# Side-chain swaps in a minibinder against a nucleotidyltransferase domain

The target is Polymerase beta nucleotidyltransferase domain-containing protein.

Target sequence: MNNEKCITKKQAVELVKKFIEFELDKELWYQNIKEYLSAVIFYGSVAKGINRADSDIDILFFLPLEIEEKYTTGEYVYRFEEKEINIVIRSIERLRKIAVEKNDEFQKEIFRESEIIWSKDEEVAELISIINS

Starting binder sequence: MTPAELAQRRRVIDALASFLKHGKDLTSFKFKVGIRLGYSDEAHDLLKEIFALVERGASEEEIRAVVERLVESLPNADVNFLERLIAKHSQ

The two are predicted to dock like this:
Amino acid sequence: MNNEKCITKKQAVELVKKFIEFELDKELWYQNIKEYLSAVIFYGSVAKGINRADSDIDILFFLPLEIEEKYTTGEYVYRFEEKEINIVIRSIERLRKIAVEKNDEFQKEIFRESEIIWSKDEEVAELISIINS
Amino acid sequence: MTPAELAQRRRVIDALASFLKHGKDLTSFKFKVGIRLGYSDEAHDLLKEIFALVERGASEEEIRAVVERLVESLPNADVNFLERLIAKHSQ
Repeated sequence: MNNEKCITKKQAVELVKKFIEFELDKELWYQNIKEYLSAVIFYGSVAKGINRADSDIDILFFLPLEIEEKYTTGEYVYRFEEKEINIVIRSIERLRKIAVEKNDEFQKEIFRESEIIWSKDEEVAELISIINS
Repeated sequence: MTPAELAQRRRVIDALASFLKHGKDLTSFKFKVGIRLGYSDEAHDLLKEIFALVERGASEEEIRAVVERLVESLPNADVNFLERLIAKHSQ
């Protein structure tokens, strides 16, 4: 029986790594920002294990606030290996704000059970640990 | 604001309120809109209010009132984003 319709979290992480290496690296906008990238995070239904066979793959790029402002309104949607991949750009400064906010479960819920695909240093992992605590 | 921009905003307000009351897969929509608009403290606060109304089963009229405040506060690029996202999630 062929039952690979629902991608697992680990399969999704590997798919995203391939996508970045083989497709996204060709994009001029990505080439312009990749040296400033602090982290790449996988979130959404696949990261939480509640996805359906046709669920999108949602990833988040963390960049300095100044760069985020330039790319906030762009729509970064790609198809790769039968999956739609959605990229949202966010500043690390906003993640820091979320981590210290005591009463904002709305934003914290988004990051619960997220997975770090890649990060420059330990800060993002520490912030997500705080959000999950 | 041009008449076309105003008409788009009215269309988006109606579509969003209807989708929030009657649509499926609201959790996925919530995450995508929350991430995209989360750069704005005003939009973030309004989204929290909207989803609290949705969770408690508020009427479409109650939801629409806050949706109107949200859409009126957004730049045109974000209104365009909402229109596209609603259309995608309404298929």

Every structure and every change in binding described here comes from prediction, not measurement.

## Helix 2, helix 3 and the loop between them

Q: Can the binder take Lys30 to Gly, Lys32 to Arg, Arg36 to Phe and Tyr39 to Asp without losing affinity?

A: No, predicted affinity falls. In the starting design, Lys30 and Lys32 form salt bridges with target Glu109 and Asp56, Arg36 hydrogen-bonds to the backbone of target Thr73, and Tyr39 rests against target Thr72 and Arg94. The variant cannot be placed reliably on the target, and no single swap can be blamed. The starting sequence remains the working design.

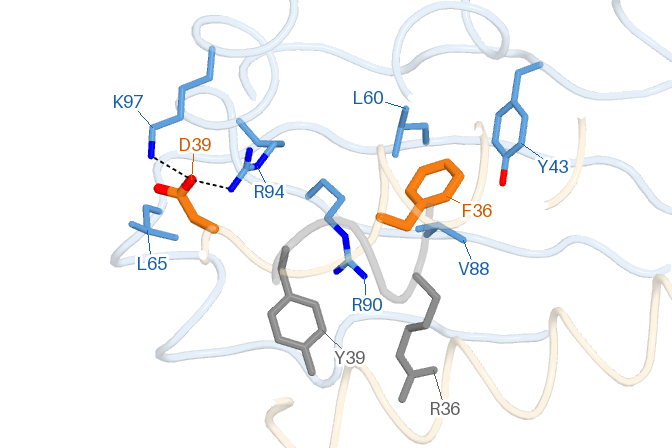
Tyr39 to Asp and Arg36 to Phe near target Val88, Arg90 and Arg94, with old side chains gray, new ones orange and target residues blue. Only one of the repeated predictions is pictured each time, with dashes for its possible hydrogen bonds; the discussion ignores those that don't recur across predictions.

Q: Which direction does binding move with Lys30 to Glu, Arg36 to Glu, Leu37 to Ser and Leu47 to Val?

A: Sharply downward, in the prediction. Binder Lys30 and Leu47 originally lie against target Phe106, while Leu37 grazes target Arg90. No dependable bound structure emerges. Repulsion between the new Glu30 and target Glu109 is plausible, but its effect is not isolated.

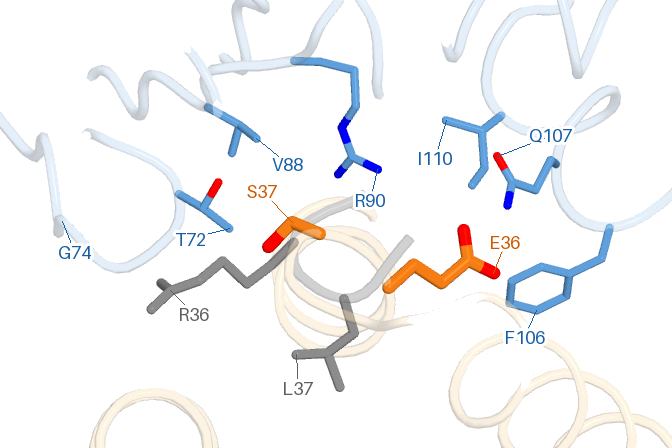
Arg36 to Glu and Leu37 to Ser, overlaid on the earlier design's pose, with target Thr72, Gly74, Val88 and Arg90.

Q: Identify the impact of Lys48 to Arg on the binding strength of this binder.

A: Predicted binding strength is unaffected. The helix 3 lysine leans on target Asp104 and Phe106, whereas arginine forms a salt bridge with Asp104. One interaction may simply compensate for the other, and the swap is not kept.

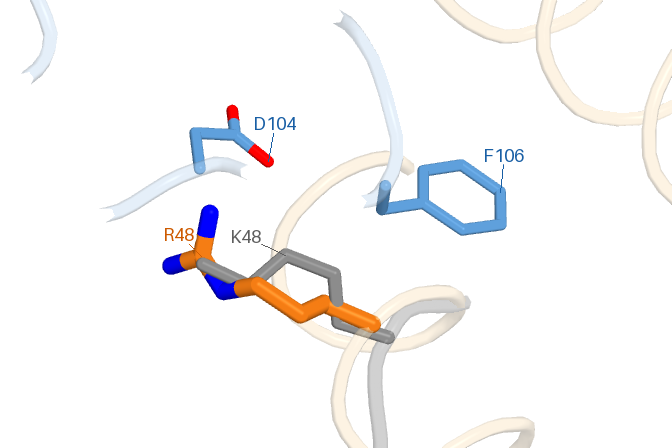
Binder Lys48 to Arg beside target Asp104 and Phe106.

Q: Are Tyr39 to Ile, Asp41 to Gln, Lys48 to Glu and Asp78 to Glu tolerated together?

A: Yes, with computed affinity about the same. Ile39 contacts target Arg90 and Arg94, Gln41 gives up a salt bridge to target Lys97, and Glu78 has no lasting contact. Glu48 still touches target Phe106 but brings a like charge near target Asp104. These positions appear forgiving, although opposing effects could cancel. The working design is unchanged.

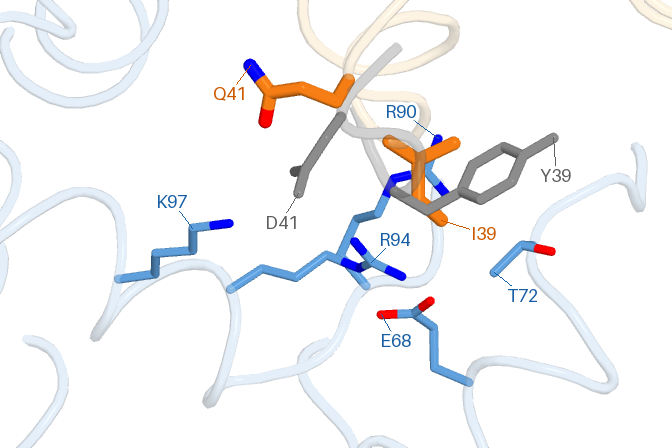
Tyr39 to Ile and Asp41 to Gln with target Thr72, Arg90, Arg94 and Lys97.

Q: Which way does binding move with Ser40 to Glu?

A: Nowhere; modelled binding stays flat. Both side chains only brush target Arg94 from the binder's loop, so the added charge yields no salt bridge. Elsewhere, the backbone of binder Gly34 gains a hydrogen bond to target Gln107, while binder His44 loses its own bond to that residue and its contact with target Phe106.

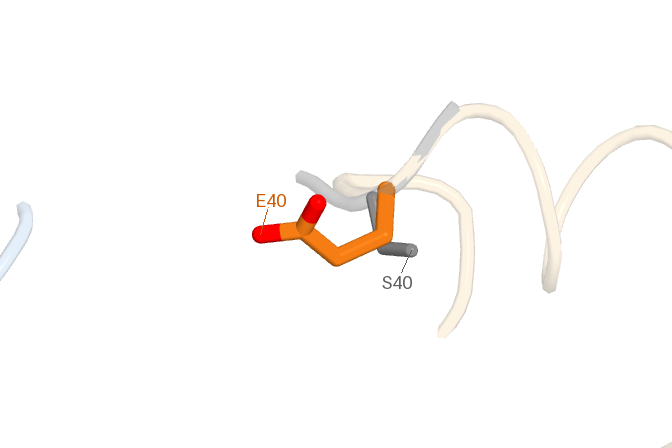
Ser40 to Glu, with no target residue near enough to be drawn.

## Helix 5 and the polar contacts across the interface

Q: What is the impact on binding strength of Lys30 to Tyr, Ala77 to Leu, Asp78 to Ser and Arg84 to Lys?

A: Binding strength is predicted to decrease. Tyrosine cannot reproduce the salt bridge from binder Lys30 to target Glu109. The other swaps alter helix 5, where Ala77 meets target Thr73 and Arg84 pairs with target Glu75. The variant's bound arrangement is uncertain, so the cause remains open.

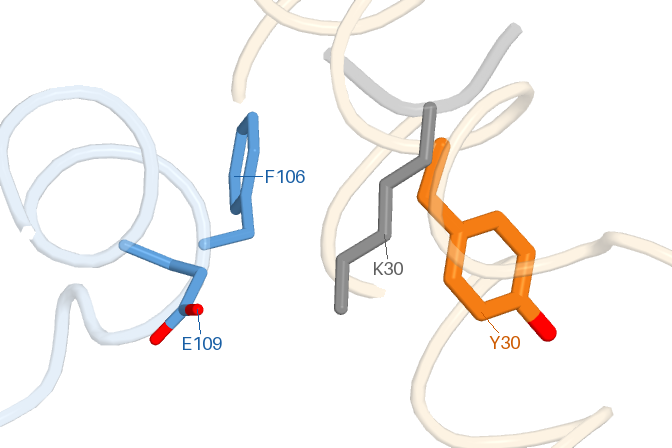
Lys30 to Tyr with target Phe106 and Glu109.

Q: Is Tyr39 to Arg tolerated without loss of affinity?

A: Yes, expected affinity is essentially unchanged. Arginine stays against target Thr72 but loses both the packing and the backbone hydrogen bond with target Arg94. This loop position apparently does not require an aromatic ring, though the working design keeps tyrosine.

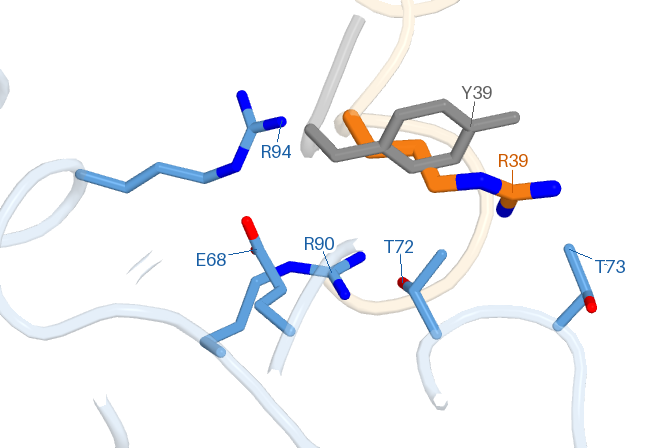
Tyr39 to Arg among target Glu68, Thr72, Arg90 and Arg94.

Q: Where does binding go with Phe31 to Ile, Lys32 to Arg, Arg36 to Asn and Lys88 to Asn?

A: Downward, as computed. Binder Phe31 normally sits against target Lys48, Glu109 and Ile110, and binder Lys88 bridges target Asp56 and Glu84. Removing a ring and two positive charges could weaken several contacts at once, but there is no trustworthy model of this complex to show which.

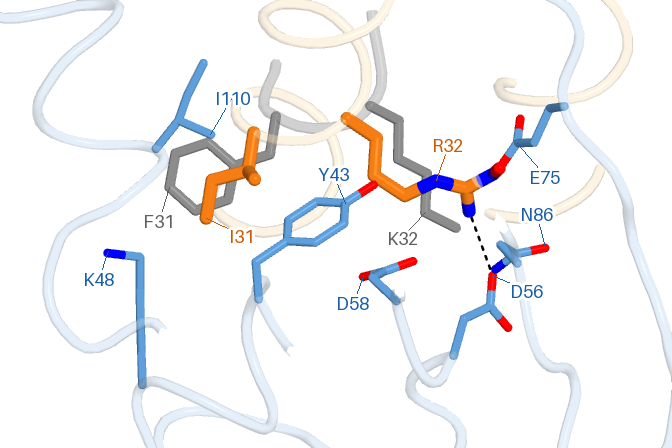
Phe31 to Ile and Lys32 to Arg with target Lys48, Asp56, Asp58 and Ile110.

Q: Identify the effect of Asn80 to Thr on binding strength.

A: Modelled binding strength is unaffected. Neither residue at this helix 5 position holds a contact with the target, which probably explains the indifference. Binder Lys32 picks up a contact with target Asp58 without evident benefit.

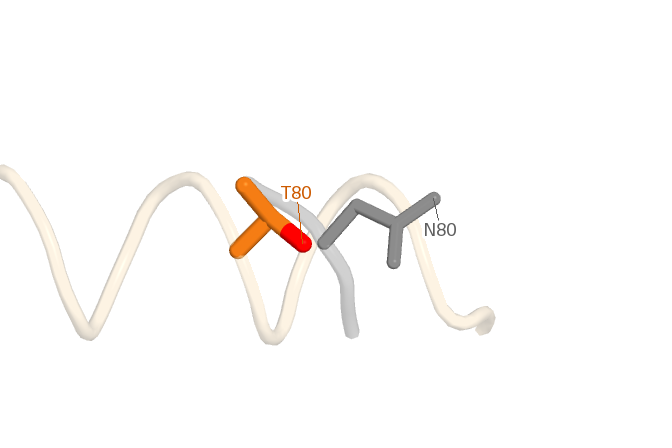
Asn80 to Thr, with no target residue within drawing distance.

Q: Does the binder tolerate Asp41 to Glu?

A: Yes, predicted affinity holds steady. The longer side chain keeps its charge but loses the salt bridge from helix 3 to target Lys97. As with the variant containing Gln41, this suggests that the bridge contributes little. The working design is still the starting sequence.

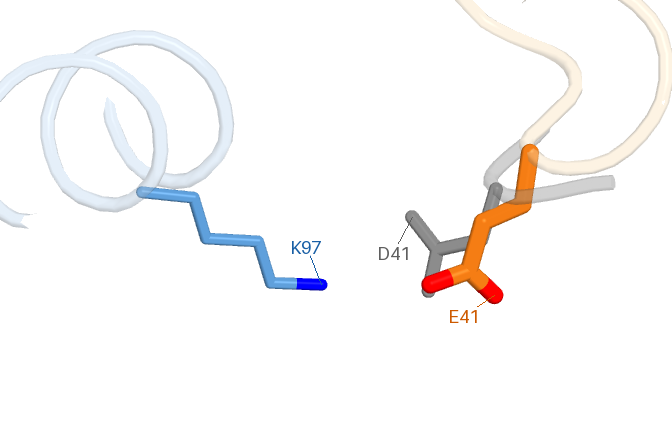
Asp41 to Glu beside target Lys97.

## The packing face of helix 2 and the adjoining loop

Q: Which direction does binding move with Ile35 to Ala?

A: Upward, by a large predicted margin. Isoleucine contacts a hydrophobic cluster of target Tyr43, Leu60, Val88, Ile110 and Phe111. Alanine touches only Tyr43 of these and keeps the backbone hydrogen bond to target Arg90. Meanwhile, binder Lys32 reaches target Asp58, and the backbone of binder Gly34 bonds to target Gln107.

Each of those gains also appears in an earlier neutral variant, so neither alone explains the result. Isoleucine may be too bulky here, with alanine letting the helix settle more comfortably. Ala35 enters the working design.

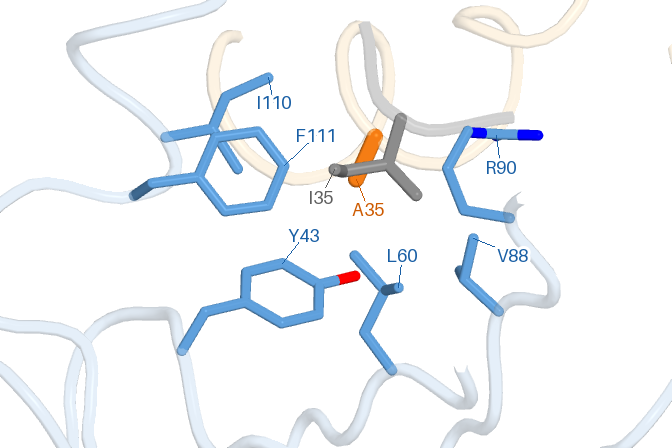
Ile35 to Ala with target Tyr43, Leu60, Val88, Arg90, Ile110 and Phe111.

Q: How does Tyr39 to Trp affect binding strength?

A: Computed binding strength decreases. Tyrosine now lies against target Glu68 and Thr72; tryptophan moves to target Arg90 while retaining the backbone bond to target Arg94. Binder His44 also stops packing against target Asp104 and Phe106. Variants with isoleucine or arginine shift contacts here at no cost, so the larger ring may be the difficulty, at least alongside Ala35. Tyr39 stays.

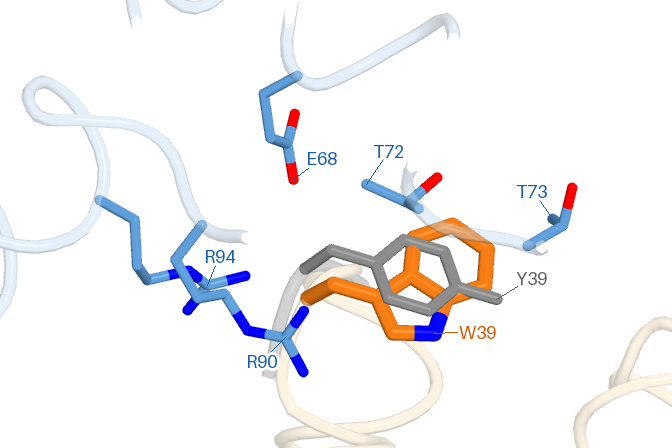
Tyr39 to Trp among target Glu68, Thr72, Arg90 and Arg94.

Q: Is Phe31 to Trp tolerated without loss of affinity?

A: Yes, and predicted affinity even improves. Tryptophan keeps the contacts with target Lys48 and Glu109, leaves target Ile110, and extends over target Gly44, Ser45 and Ile50. Its broader ring probably covers this surface better. The gain comes despite the loss of links from binder Asp41 to target Lys97 and of the hydrogen bond from binder His44 to target Gln107. Trp31 is carried forward with Ala35.

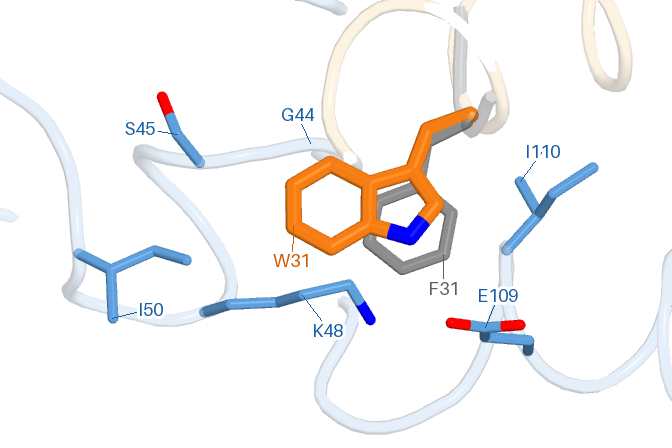
Phe31 to Trp with target Gly44, Ser45, Lys48, Ile50, Glu109 and Ile110.

Q: Which way does Lys30 to Arg move binding?

A: Neither way; the prediction is level. Both long, positive side chains lie along target Phe106 and pair with target Glu109, so they seem interchangeable. Binder Trp31 gains a hydrogen bond to that glutamate, binder Ala35 touches target Ile110, and binder Asp41 recovers target Lys97, all without clear benefit. The swap is not adopted from this variant.

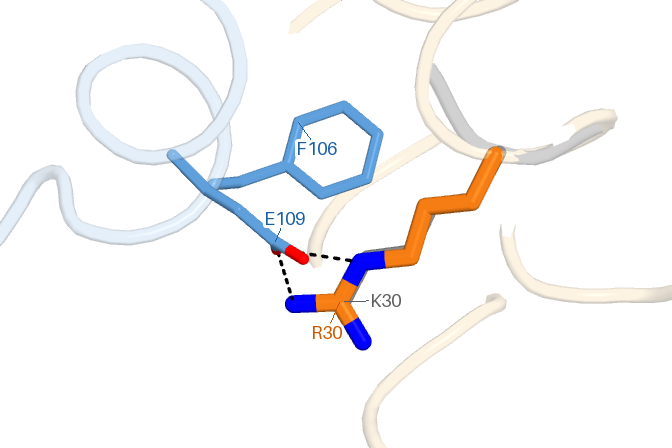
Lys30 to Arg beside target Phe106 and Glu109.

Q: Identify the combined impact of Ala35 to Glu, Arg36 to Met, Lys48 to Val and Arg84 to Tyr.

A: Predicted binding strength decreases greatly. Beforehand, binder Arg36 bonds to the backbone of target Gly74, binder Lys48 touches target Phe106, and binder Arg84 pairs with target Glu75. Glu35 would push a larger, charged group toward the hydrophobic cluster around target Tyr43. That is a likely penalty, but with four swaps and no reliable placement it remains an inference.

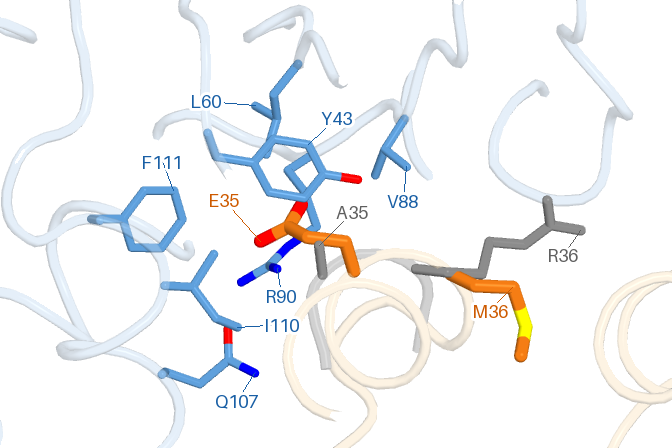
Ala35 to Glu and Arg36 to Met, overlaid on the earlier design's pose, with target Tyr43, Leu60, Val88 and Ile110.

## Helix 3 and the edges of the interface

Q: Can the binder accept Asp41 to Glu, Leu47 to Tyr, Phe51 to Asn and Asp78 to Glu with its affinity intact?

A: No, the modelled loss of affinity is large. Leu47 and Phe51 both lie against target Phe106; Tyr47 loses that contact, and Asn51 offers only a small polar surface. Binder His44 also leaves Phe106, and binder Lys30 loses its bridge to target Glu109.

Glu41 trades target Arg94 for Lys97, and Glu78 only skims the target. Both occur in earlier neutral variants, which points toward disrupted packing around Phe106 without isolating either swap there.

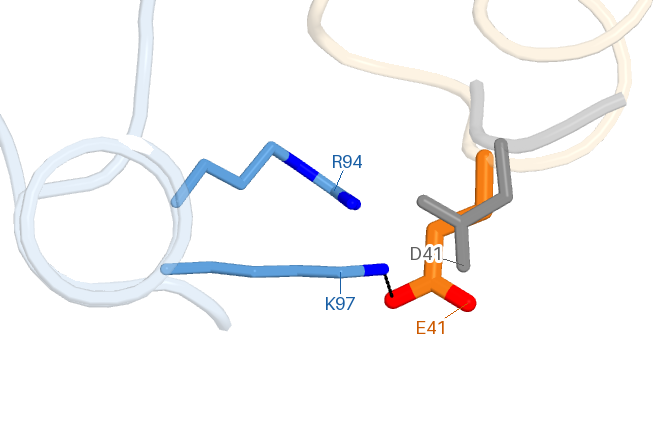
Asp41 to Glu with target Arg94 and Lys97.

Q: In which direction does binding move with Lys24 to Glu?

A: It is predicted to stay flat. This binder loop position makes no sustained contact with either charge, so the reversal probably has little to act on. A hydrogen bond appears between binder Asn80 and target Glu75, but the working design stays as it is.

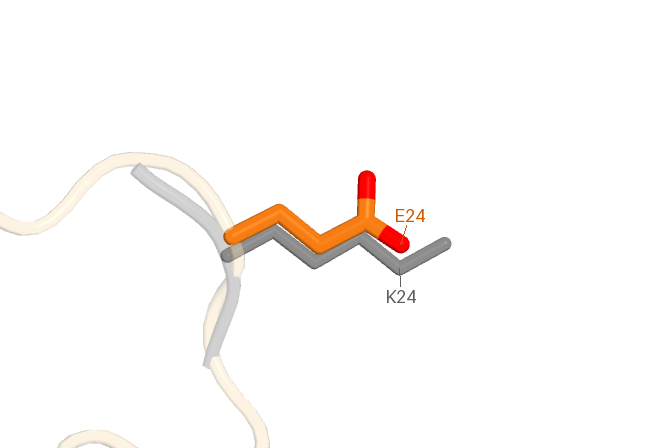
Lys24 to Glu, with no target residue close enough to show.

Q: What impact do Lys30 to Arg, Ala43 to Ile, His44 to Asn and Val54 to Ala have on binding strength?

A: Computed binding strength increases. Binder His44 hydrogen-bonds to target Asp104, whereas Asn44 bonds to both Asp104 and target Gln107 while packing less widely. Arg30 preserves lysine's contacts, and binder positions 43 and 54 stay clear of the target. Elsewhere, binder Trp31, Gly38 and Asp41 gain polar links to target Glu109, Arg90 and Lys97, respectively, while binder Tyr39 lets go of target Glu68 and Arg94.

Asparagine's compact amide plausibly suits its polar neighbours, and Arg30 alone is neutral, but no single swap can take the credit. All four join the working design.

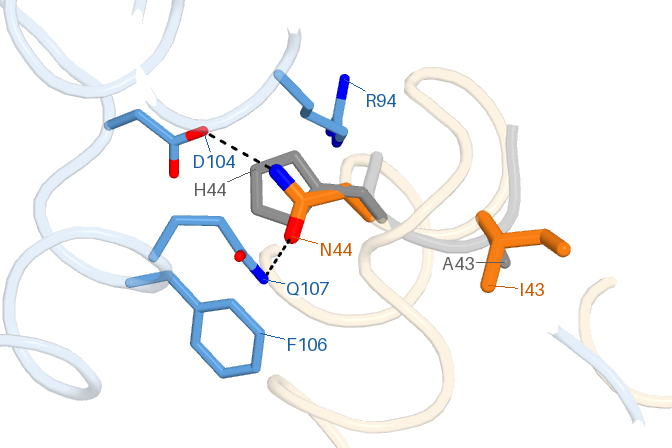
His44 to Asn and Ala43 to Ile with target Arg94, Asp104, Phe106 and Gln107.

Q: Is Asp78 to Leu tolerated without loss of affinity?

A: Yes, with expected affinity about the same. The helix 5 aspartate only grazes target Thr73, and leucine finds no stable partner, so its hydrophobic surface seems to go unused. Binder Tyr39 regains its backbone bond to target Arg94. The swap is not kept.

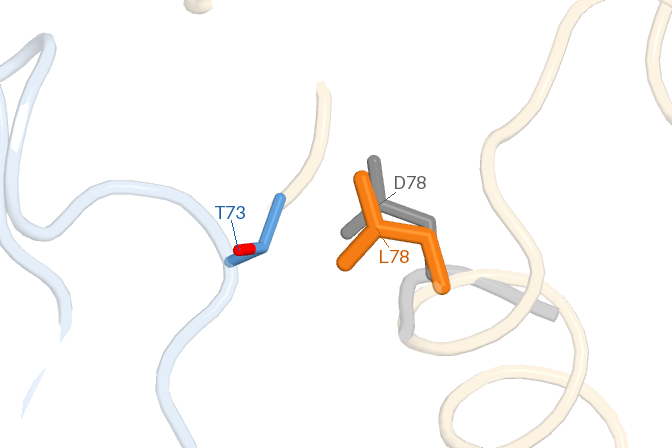
Asp78 to Leu near target Thr73.

## The whole interface

The best design overall carries Lys30 to Arg, Phe31 to Trp, Ile35 to Ala, Ala43 to Ile, His44 to Asn and Val54 to Ala. Its predicted binding is far better than that of the starting design, and its interface is modelled with confidence.

Final binder sequence: MTPAELAQRRRVIDALASFLKHGKDLTSFRWKVGARLGYSDEINDLLKEIFALAERGASEEEIRAVVERLVESLPNADVNFLERLIAKHSQ

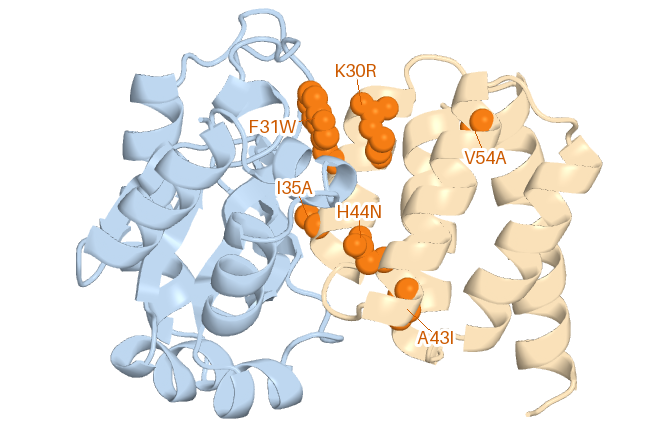
The final complex, with the target pale blue, the binder pale orange and side chains that differ from the start as orange spheres.

On helix 2, the predictions favor a small side chain at binder position 35, facing target Tyr43 and Ile110, and a broad aromatic ring at position 31, covering target Gly44, Ser45, Lys48 and Ile50. Single swaps support both preferences. Around target Phe106, they favor keeping hydrophobic Leu47 and Phe51, with lysine or arginine at position 30 to reach target Glu109 and a compact hydrogen-bonding residue at 44 for target Asp104 and Gln107. That evidence comes mostly from combined swaps.

Combined swaps also suggest retaining the binder's positive residues: Lys32 for target Asp56 and Asp58, Arg36 for the backbone of target Thr72 and Gly74, Arg84 for target Glu75, and Lys88 for target Asp56 and Glu84. Binder positions 24, 40, 41, 48, 78 and 80 appear more permissive.

The predictions argue against bulk at position 35 and tryptophan at 39. Less directly, they argue against a negative charge at 35, removing the positive charges at 30 and 36, and placing polar side chains at 47 and 51 opposite target Phe106.